Substitutions in a minibinder directed at a GGDEF domain

The target is a GGDEF domain-containing protein from Paraburkholderia sediminicola, possibly just one domain of it. The site is a largely hydrophobic stretch of β-sheet, bordered by helices and by loops bearing acidic side chains.

Target sequence: MARAARDGSYVIVGIIDLDDFKRVNDSYGHVAGDHFLSECAKRLAGIVRDTDMLARVGGDEFALVAPGPVAAKQAHSLAEELQQRASEVTRGLYALAGKTVDYAGVSAGVIAVRLVSVDQALELADAAMYREKRQRKQSNGAE

Starting binder, 90 residues: QSLLEEAEKDIQPALKKALNSTDKDERKKYFRKALSAVIKFLMYGDEKGLSVDEYKRVVGVFKRLFSESLALSGINDSFADKNGDYFFFV

Computed backbone of the complex, before any changes:
Amino acid sequence: MARAARDGSYVIVGIIDLDDFKRVNDSYGHVAGDHFLSECAKRLAGIVRDTDMLARVGGDEFALVAPGPVAAKQAHSLAEELQQRASEVTRGLYALAGKTVDYAGVSAGVIAVRLVSVDQALELADAAMYREKRQRKQSNGAE
Amino acid sequence: QSLLEEAEKDIQPALKKALNSTDKDERKKYFRKALSAVIKFLMYGDEKGLSVDEYKRVVGVFKRLFSESLALSGINDSFADKNGDYFFFV
């Protein structure tokens, strides 16, 4: 508590799942899948600052780590904004294997944290990502 | 100096294990351990009195270390920019 109060800053942590990546590979081949991954990463890089880190942590998963502001309201607003922008910028048209593919965008969980363990931070970001993934699934065809 | 060396000491072994693993779950586990070290550094960096400019330099060093580790391991997976112009922290 006292150490965090002196620091005051939040950390932004995001986990991003590249929905349908297997389907892209299966439908268009691995060369197209490589291009799709690279293009998604470039679009995601467009929403982060030079102080932020974006990394691939699995075949179809990215992680985001960024310094946040001191004020809780601004930190939570920034995390929500980054989560929304991650989905928005990756949505749309991709040129894959000479065809145009319309992608619905990534599922992202981005949170602002302070005074938690690193494991707790990752768990919270995972939970937020899975909530968005479930919500998209329910919207698209839970009927 | 010592902050960079301390972070590098935590990050480098985890990243190397991830890059040398053939199992998807094991790779993800070790990449997340490397990320944990970065998050830990970010959480405690302000405690050690880093200015915004010092912080940006340290982030730049981490990005370069991860890029060099990827290149040395031959990871030019479908994900990475073929030219190396764009750094991904994996």

The binder lays its second helix across the sheet, with its third and fourth helices and its tail alongside. Each candidate is made from the best design so far, the incumbent, and compared with it. All structures here are computed, and every effect on binding comes from calculation, not experiment.

If M43D/F89Y were made, binding would probably be severely compromised. The binder's Met43, in helix 2, packs against target Val11, while Phe89 in the tail lies on target Met53, Leu54 and Ala55. The variant has no reliable pose. A carboxylate or hydroxyl could be costly in these nonpolar places, but the two effects cannot be separated.

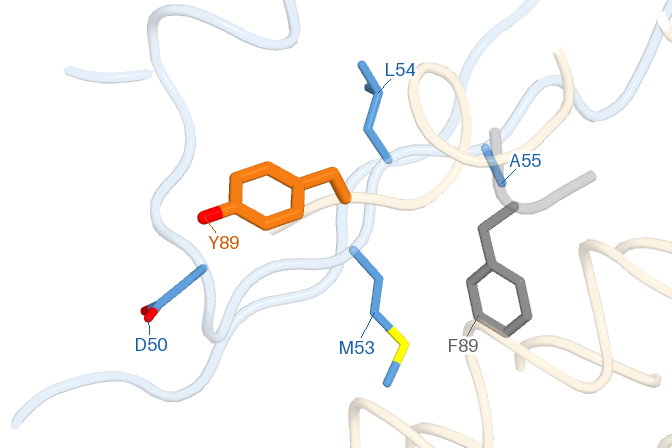
F89Y overlaid on the earlier pose near target Met53, Leu54 and Ala55, with the old side chain gray, the new one orange and target residues blue. Throughout, dashed lines are the polar contacts of just the one model drawn; the text counts only contacts that most of the models share.

Predicted affinity after K56D is reduced. Lys56, in binder helix 3, rests on target Thr51, and with aspartate the model cannot place the binder confidently. Thr51 lies between Asp50 and Asp52, so charge repulsion is a plausible cause.

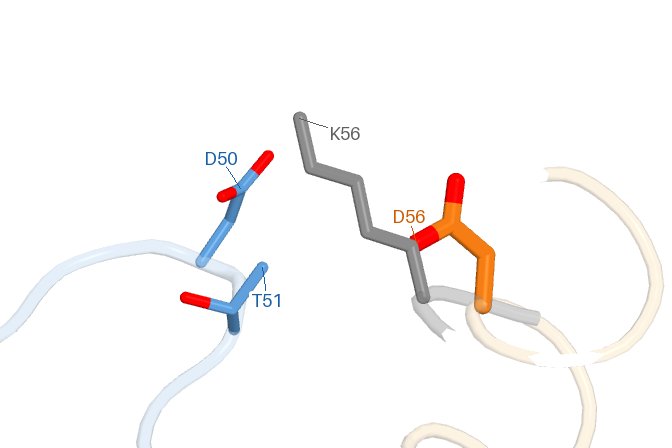
K56D overlaid on the earlier pose, beside target Asp50 and Thr51.

By the model's reckoning, V38L/F79W is a weaker binder than the incumbent. Val38 in helix 2 meets target Met53, and Phe79 in helix 4 meets target Ala41. Both grow and the pose becomes uncertain, which suggests crowding at one or both.

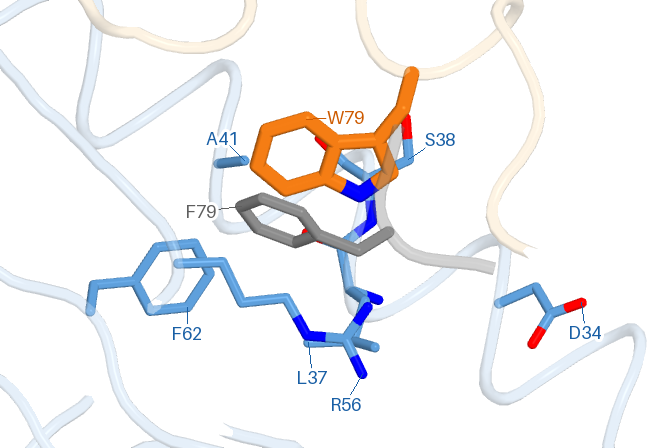
F79W overlaid on the earlier pose, near target Leu37, Ser38 and Ala41.

E47N/D77L is likely a wash in predicted binding. Asparagine at the end of helix 2 gives up Glu47's salt bridge to target Arg3, and position 77 in helix 4 has no lasting contact before or after. The pose shifts, but that bridge appears dispensable.

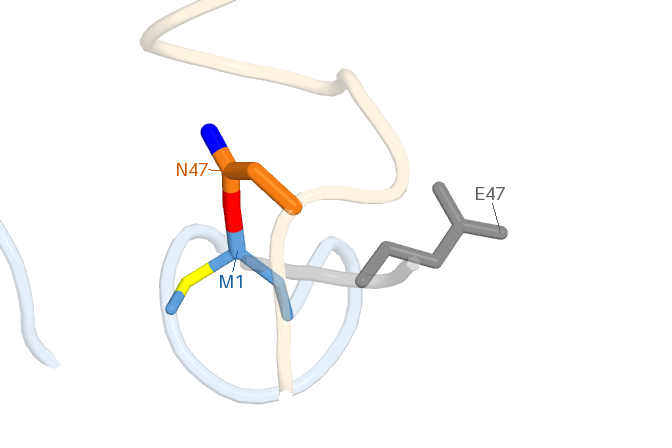
E47N near target Met1, with the old binder laid onto the new pose.

With Y55R/S78E, binding would probably be untouched. In helix 3, Tyr55's packing on target Thr51 and Pro67 gives way to an arginine hydrogen bond with target Ser9, perhaps an even trade. In helix 4, Ser78 only grazes the target, and glutamate makes no stable contact.

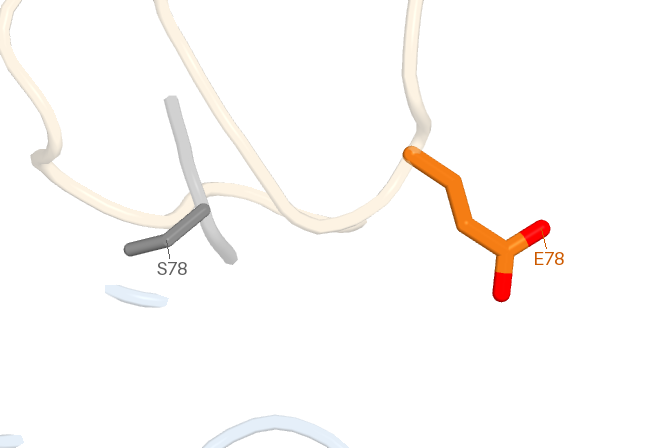
S78E, with the old binder laid onto the new pose and no target residue near enough to draw.

Modelled affinity falls after V38F/Y44W. Both sit in helix 2, where Val38 touches target Met53 and Tyr44 has no regular partner. No dependable pose emerges. This is another enlargement at 38, hinting at limited room, although the tryptophan could also be responsible.

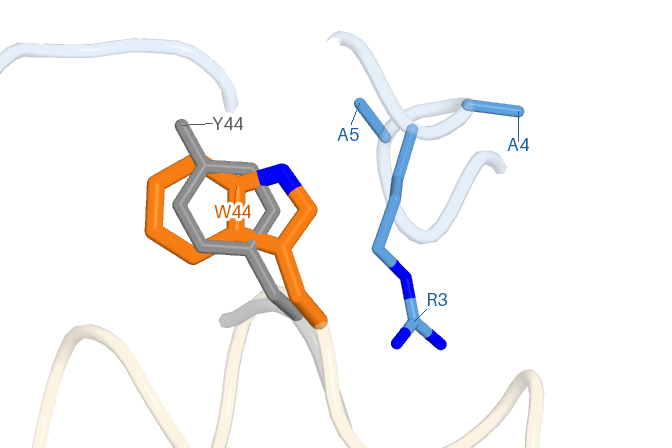
Y44W beside target Arg3, Ala4 and Ala5.

The model rates D77Q/S78M as good a binder as the incumbent. In a shifted pose, Gln77 gains a hydrogen bond to target Ser38, while Met78 loses serine's glancing touch. This part of helix 4 seems to matter little.

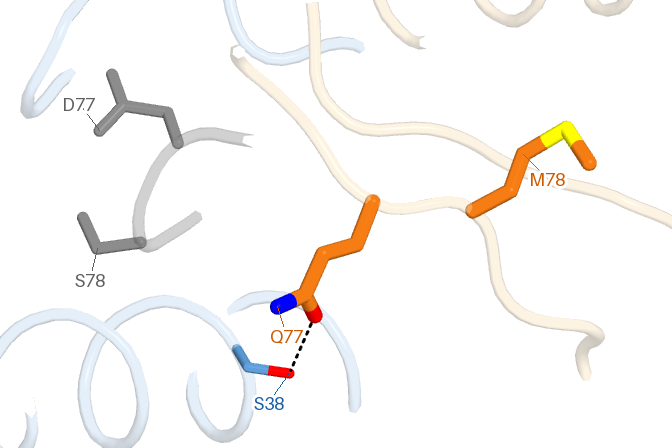
D77Q/S78M near target Ser38, with the old binder laid onto the new pose.

L35A/V90A is predicted to be a setback. Leu35 in helix 2 covers target Ala63 and Val65, whereas the terminal Val90 has no consistent contact. The pose is no longer trustworthy; I suspect alanine at 35 leaves a hollow over the sheet, though it is not tested alone.

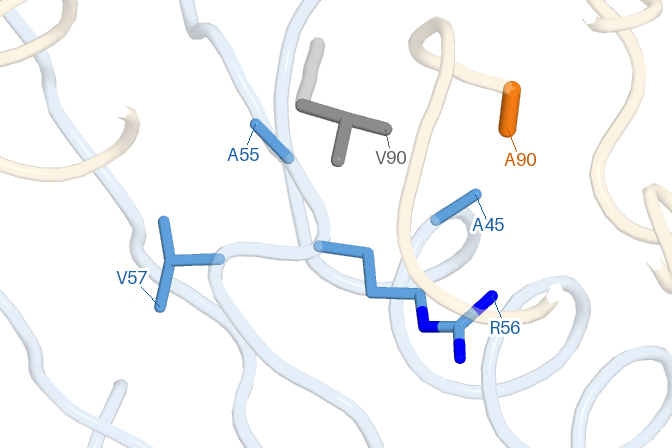
V90A overlaid on the earlier pose, near target Ala45, Ala55, Arg56 and Val57.

If V59Y/F79Y were made, binding would probably stay much the same. Tyr59 in helix 3 keeps valine's contact with target Met53 and adds packing and a backbone hydrogen bond at target Thr51. However, the pose shifts, Tyr79 leaves target Ala41, and binder Tyr55 and Lys56 lose contacts. Gains and losses may cancel.

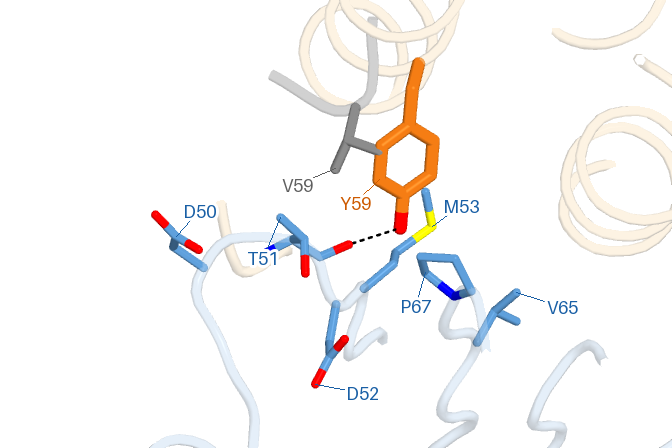
V59Y among target Thr51, Asp52 and Met53.

Computed affinity after F31E/L42M is improved. Both lie in helix 2. Glu31 still packs on target Val57, as phenylalanine did, and adds a hydrogen bond to the backbone of target Gly58. Met42 retains leucine's contacts with target Val11 and Val65 and extends to Pro67. A polar group at the loop and a longer reach over the sheet could each help. This candidate becomes the incumbent.

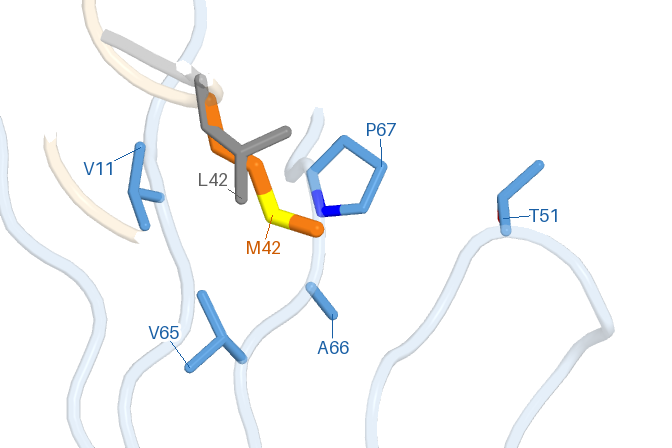
L42M among target Val11, Val65 and Pro67.

By the model's reckoning, L35I is a stronger binder than the incumbent. Isoleucine keeps target Ala63 but lets go of Val65. Elsewhere, binder Lys28 gains a salt bridge to target Asp60, and binder Phe88 settles on target Arg56 and Phe62. The branched side chain may seat helix 2 better while keeping the bulk alanine lacks. L35I is carried forward.

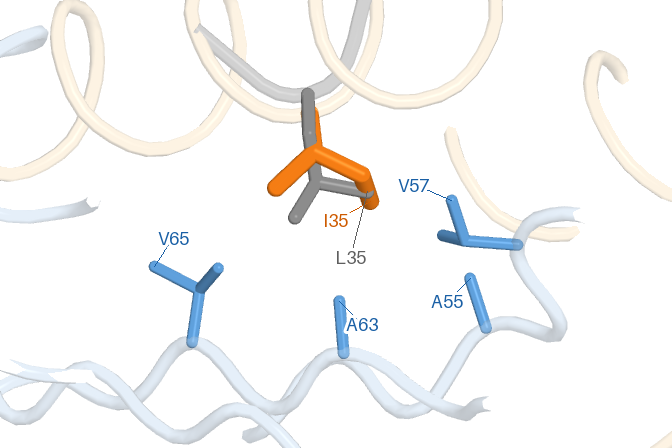
L35I beside target Val57, Ala63 and Val65.

M43W/D46S likely makes no difference to predicted binding. Trp43 spreads from target Val11 onto Val116, Ser117 and Val118. Ser46, late in helix 2, gives up aspartate's salt bridge to target Arg3 and only brushes the region around Ser9. Binder Lys28 also loses its bridge to Asp60, so the losses may offset the broader packing.

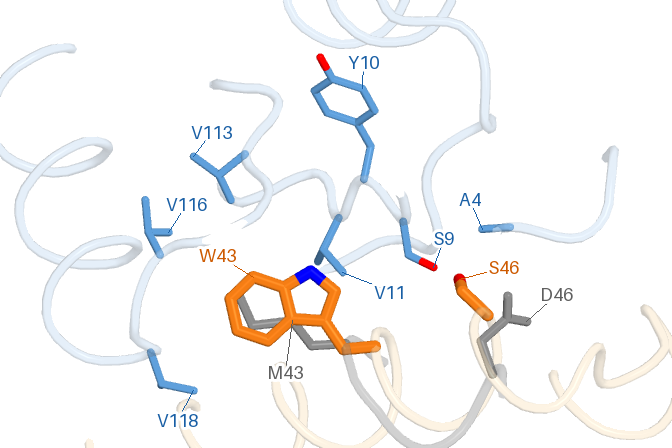
M43W/D46S near target Ser9, Val11, Val116 and Val118.

Making F66M/F79K would probably compromise binding. Phe66 in helix 3 packs on target Met53 and Ala55, which methionine scarcely reaches. Lys79 abandons target Ser38 and Ala41 for Asp34, and the pose moves. Losing either ring could loosen this flank.

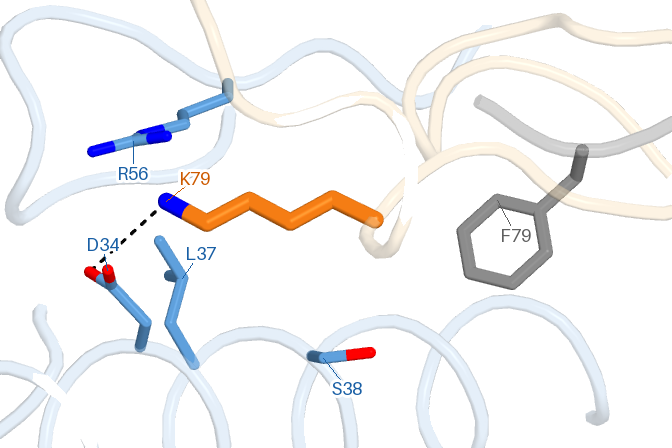
F79K near target Asp34, Leu37 and Ser38, with the old binder laid onto the new pose.

Expected affinity after E31V/M42L is reduced. Val31 still touches target Val57 but cannot hydrogen-bond to Gly58 through its side chain. Leu42 keeps target Val11 and loses Val65, Ala66 and Pro67 as the pose shifts. Both features of the earlier gain go together, so their shares remain unknown.

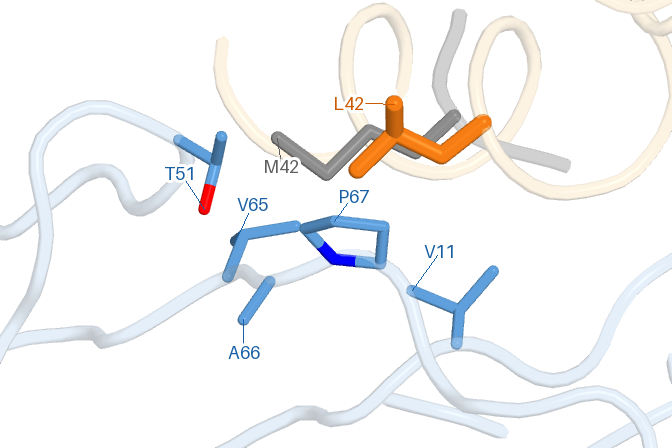
M42L among target Val11, Val65, Ala66 and Pro67.

In the model, Y55H/V90I binds as well as the incumbent. His55 trades tyrosine's packing on target Pro67 for packing and a backbone hydrogen bond at Thr51. Ile90 leaves target Ala45 and just skims Arg56. Position 55 again seems to tolerate different ways of meeting the loops.

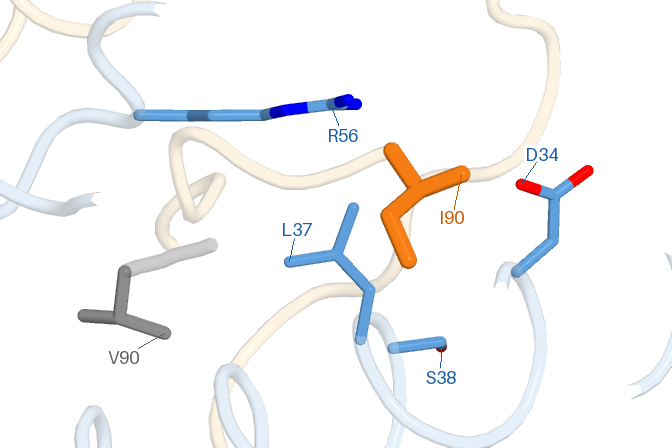
V90I near target Leu37, Ser38 and Arg56, with the old binder laid onto the new pose.

K56D, now on the current incumbent, is a predicted setback. Lysine packs on target Asp50 and Thr51, whereas aspartate hardly touches Thr51 and the binder shifts. New contacts elsewhere do not compensate. This fits the earlier inference that a short, negative side chain suits this acidic loop poorly.

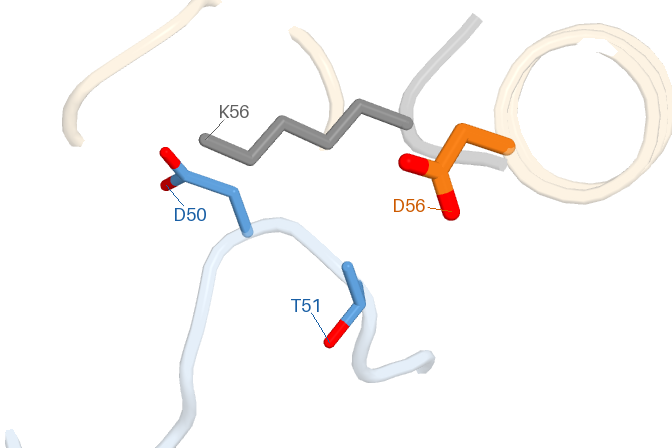
K56D beside target Asp50 and Thr51.

If S36K/M42Y were made, binding would probably improve. Ser36 in helix 2 only grazes target Val118 and Leu122; lysine packs on both and forms a salt bridge with Asp119. Tyr42 preserves methionine's packing and adds a hydrogen bond to the backbone of target Thr51. Each pairs nonpolar contact with a polar tip, and either may account for the gain. Both are kept.

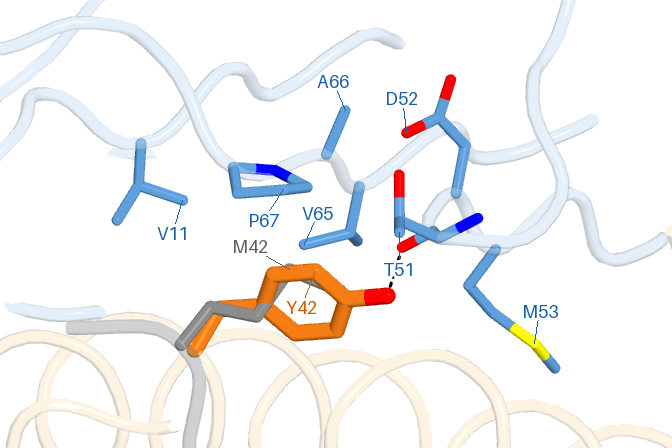
M42Y among target Val11, Thr51, Val65 and Pro67.

Predicted affinity rises after D46A/A71D. Asp46 by now hydrogen-bonds to target Ser9; alanine still packs there and bonds backbone to backbone, while binder Met43 gains target Val116. Position 71, in a binder loop, stays clear of the target. Shedding a charge at 46 may help, but the contacts do not clearly explain the result. This is the new incumbent.

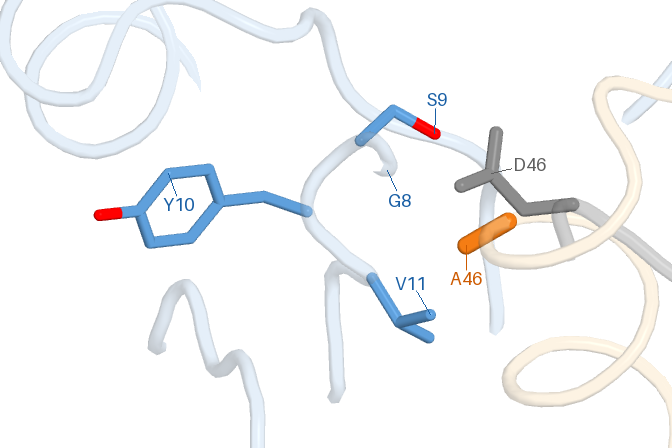
D46A beside target Gly8, Ser9, Tyr10 and Val11.

By the model's reckoning, A46M/D77H only equals the incumbent. Met46 packs on target Ser9, Val11 and Pro67 but loses the backbone hydrogen bond, and His77 newly touches target Asp34. The added surface brings no net benefit, and the incumbent stays.

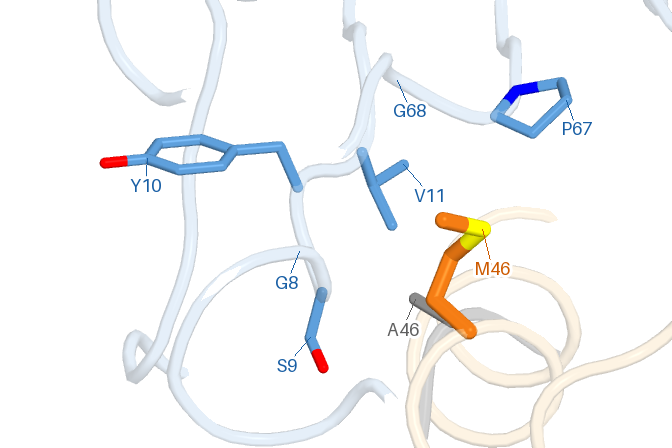
A46M near target Ser9, Val11 and Pro67.

The best design is therefore F31E/L35I/S36K/L42Y/D46A/A71D, which has a confidently modelled interface and is predicted to bind far better than the start.

Final sequence: QSLLEEAEKDIQPALKKALNSTDKDERKKYERKAIKAVIKFYMYGAEKGLSVDEYKRVVGVFKRLFSESLDLSGINDSFADKNGDYFFFV

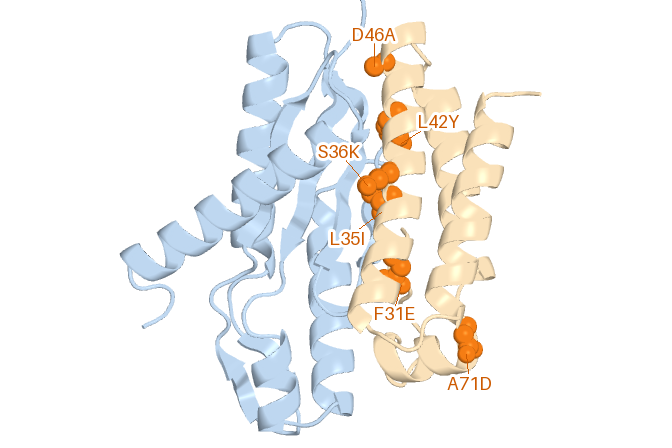
The final complex, with the target pale blue, the binder pale orange and side chains that differ from the start as orange spheres.

The predictions favor a binder whose second helix carries the interface, with fitted hydrophobic side chains over the target's sheet: isoleucine at 35, valine at 38, isoleucine at 39, and a long residue such as tyrosine at 42, reaching target Pro67 and the Thr51 backbone. Position 43 takes a large nonpolar side chain, and alanine suffices at 46. At the rim, binder Lys28, Arg32 and Lys36 meet target Asp60, Glu61, Asp126 and Asp119, while Glu31 bonds to the Gly58 backbone. Aromatic binder residues at 62, 66, 79, 88 and 89 cover the flank from target Met53 to the helix bearing Ala41.

The clearest thing to avoid is aspartate at binder position 56. On evidence from paired substitutions only, the predictions also disfavor a charge at 43 or a hydroxyl at 89, more bulk at 38, alanine at 35, and loss of the rings at 66 and 79. Extra contacts at 59 or 77 bring no predicted gain in the combinations tried.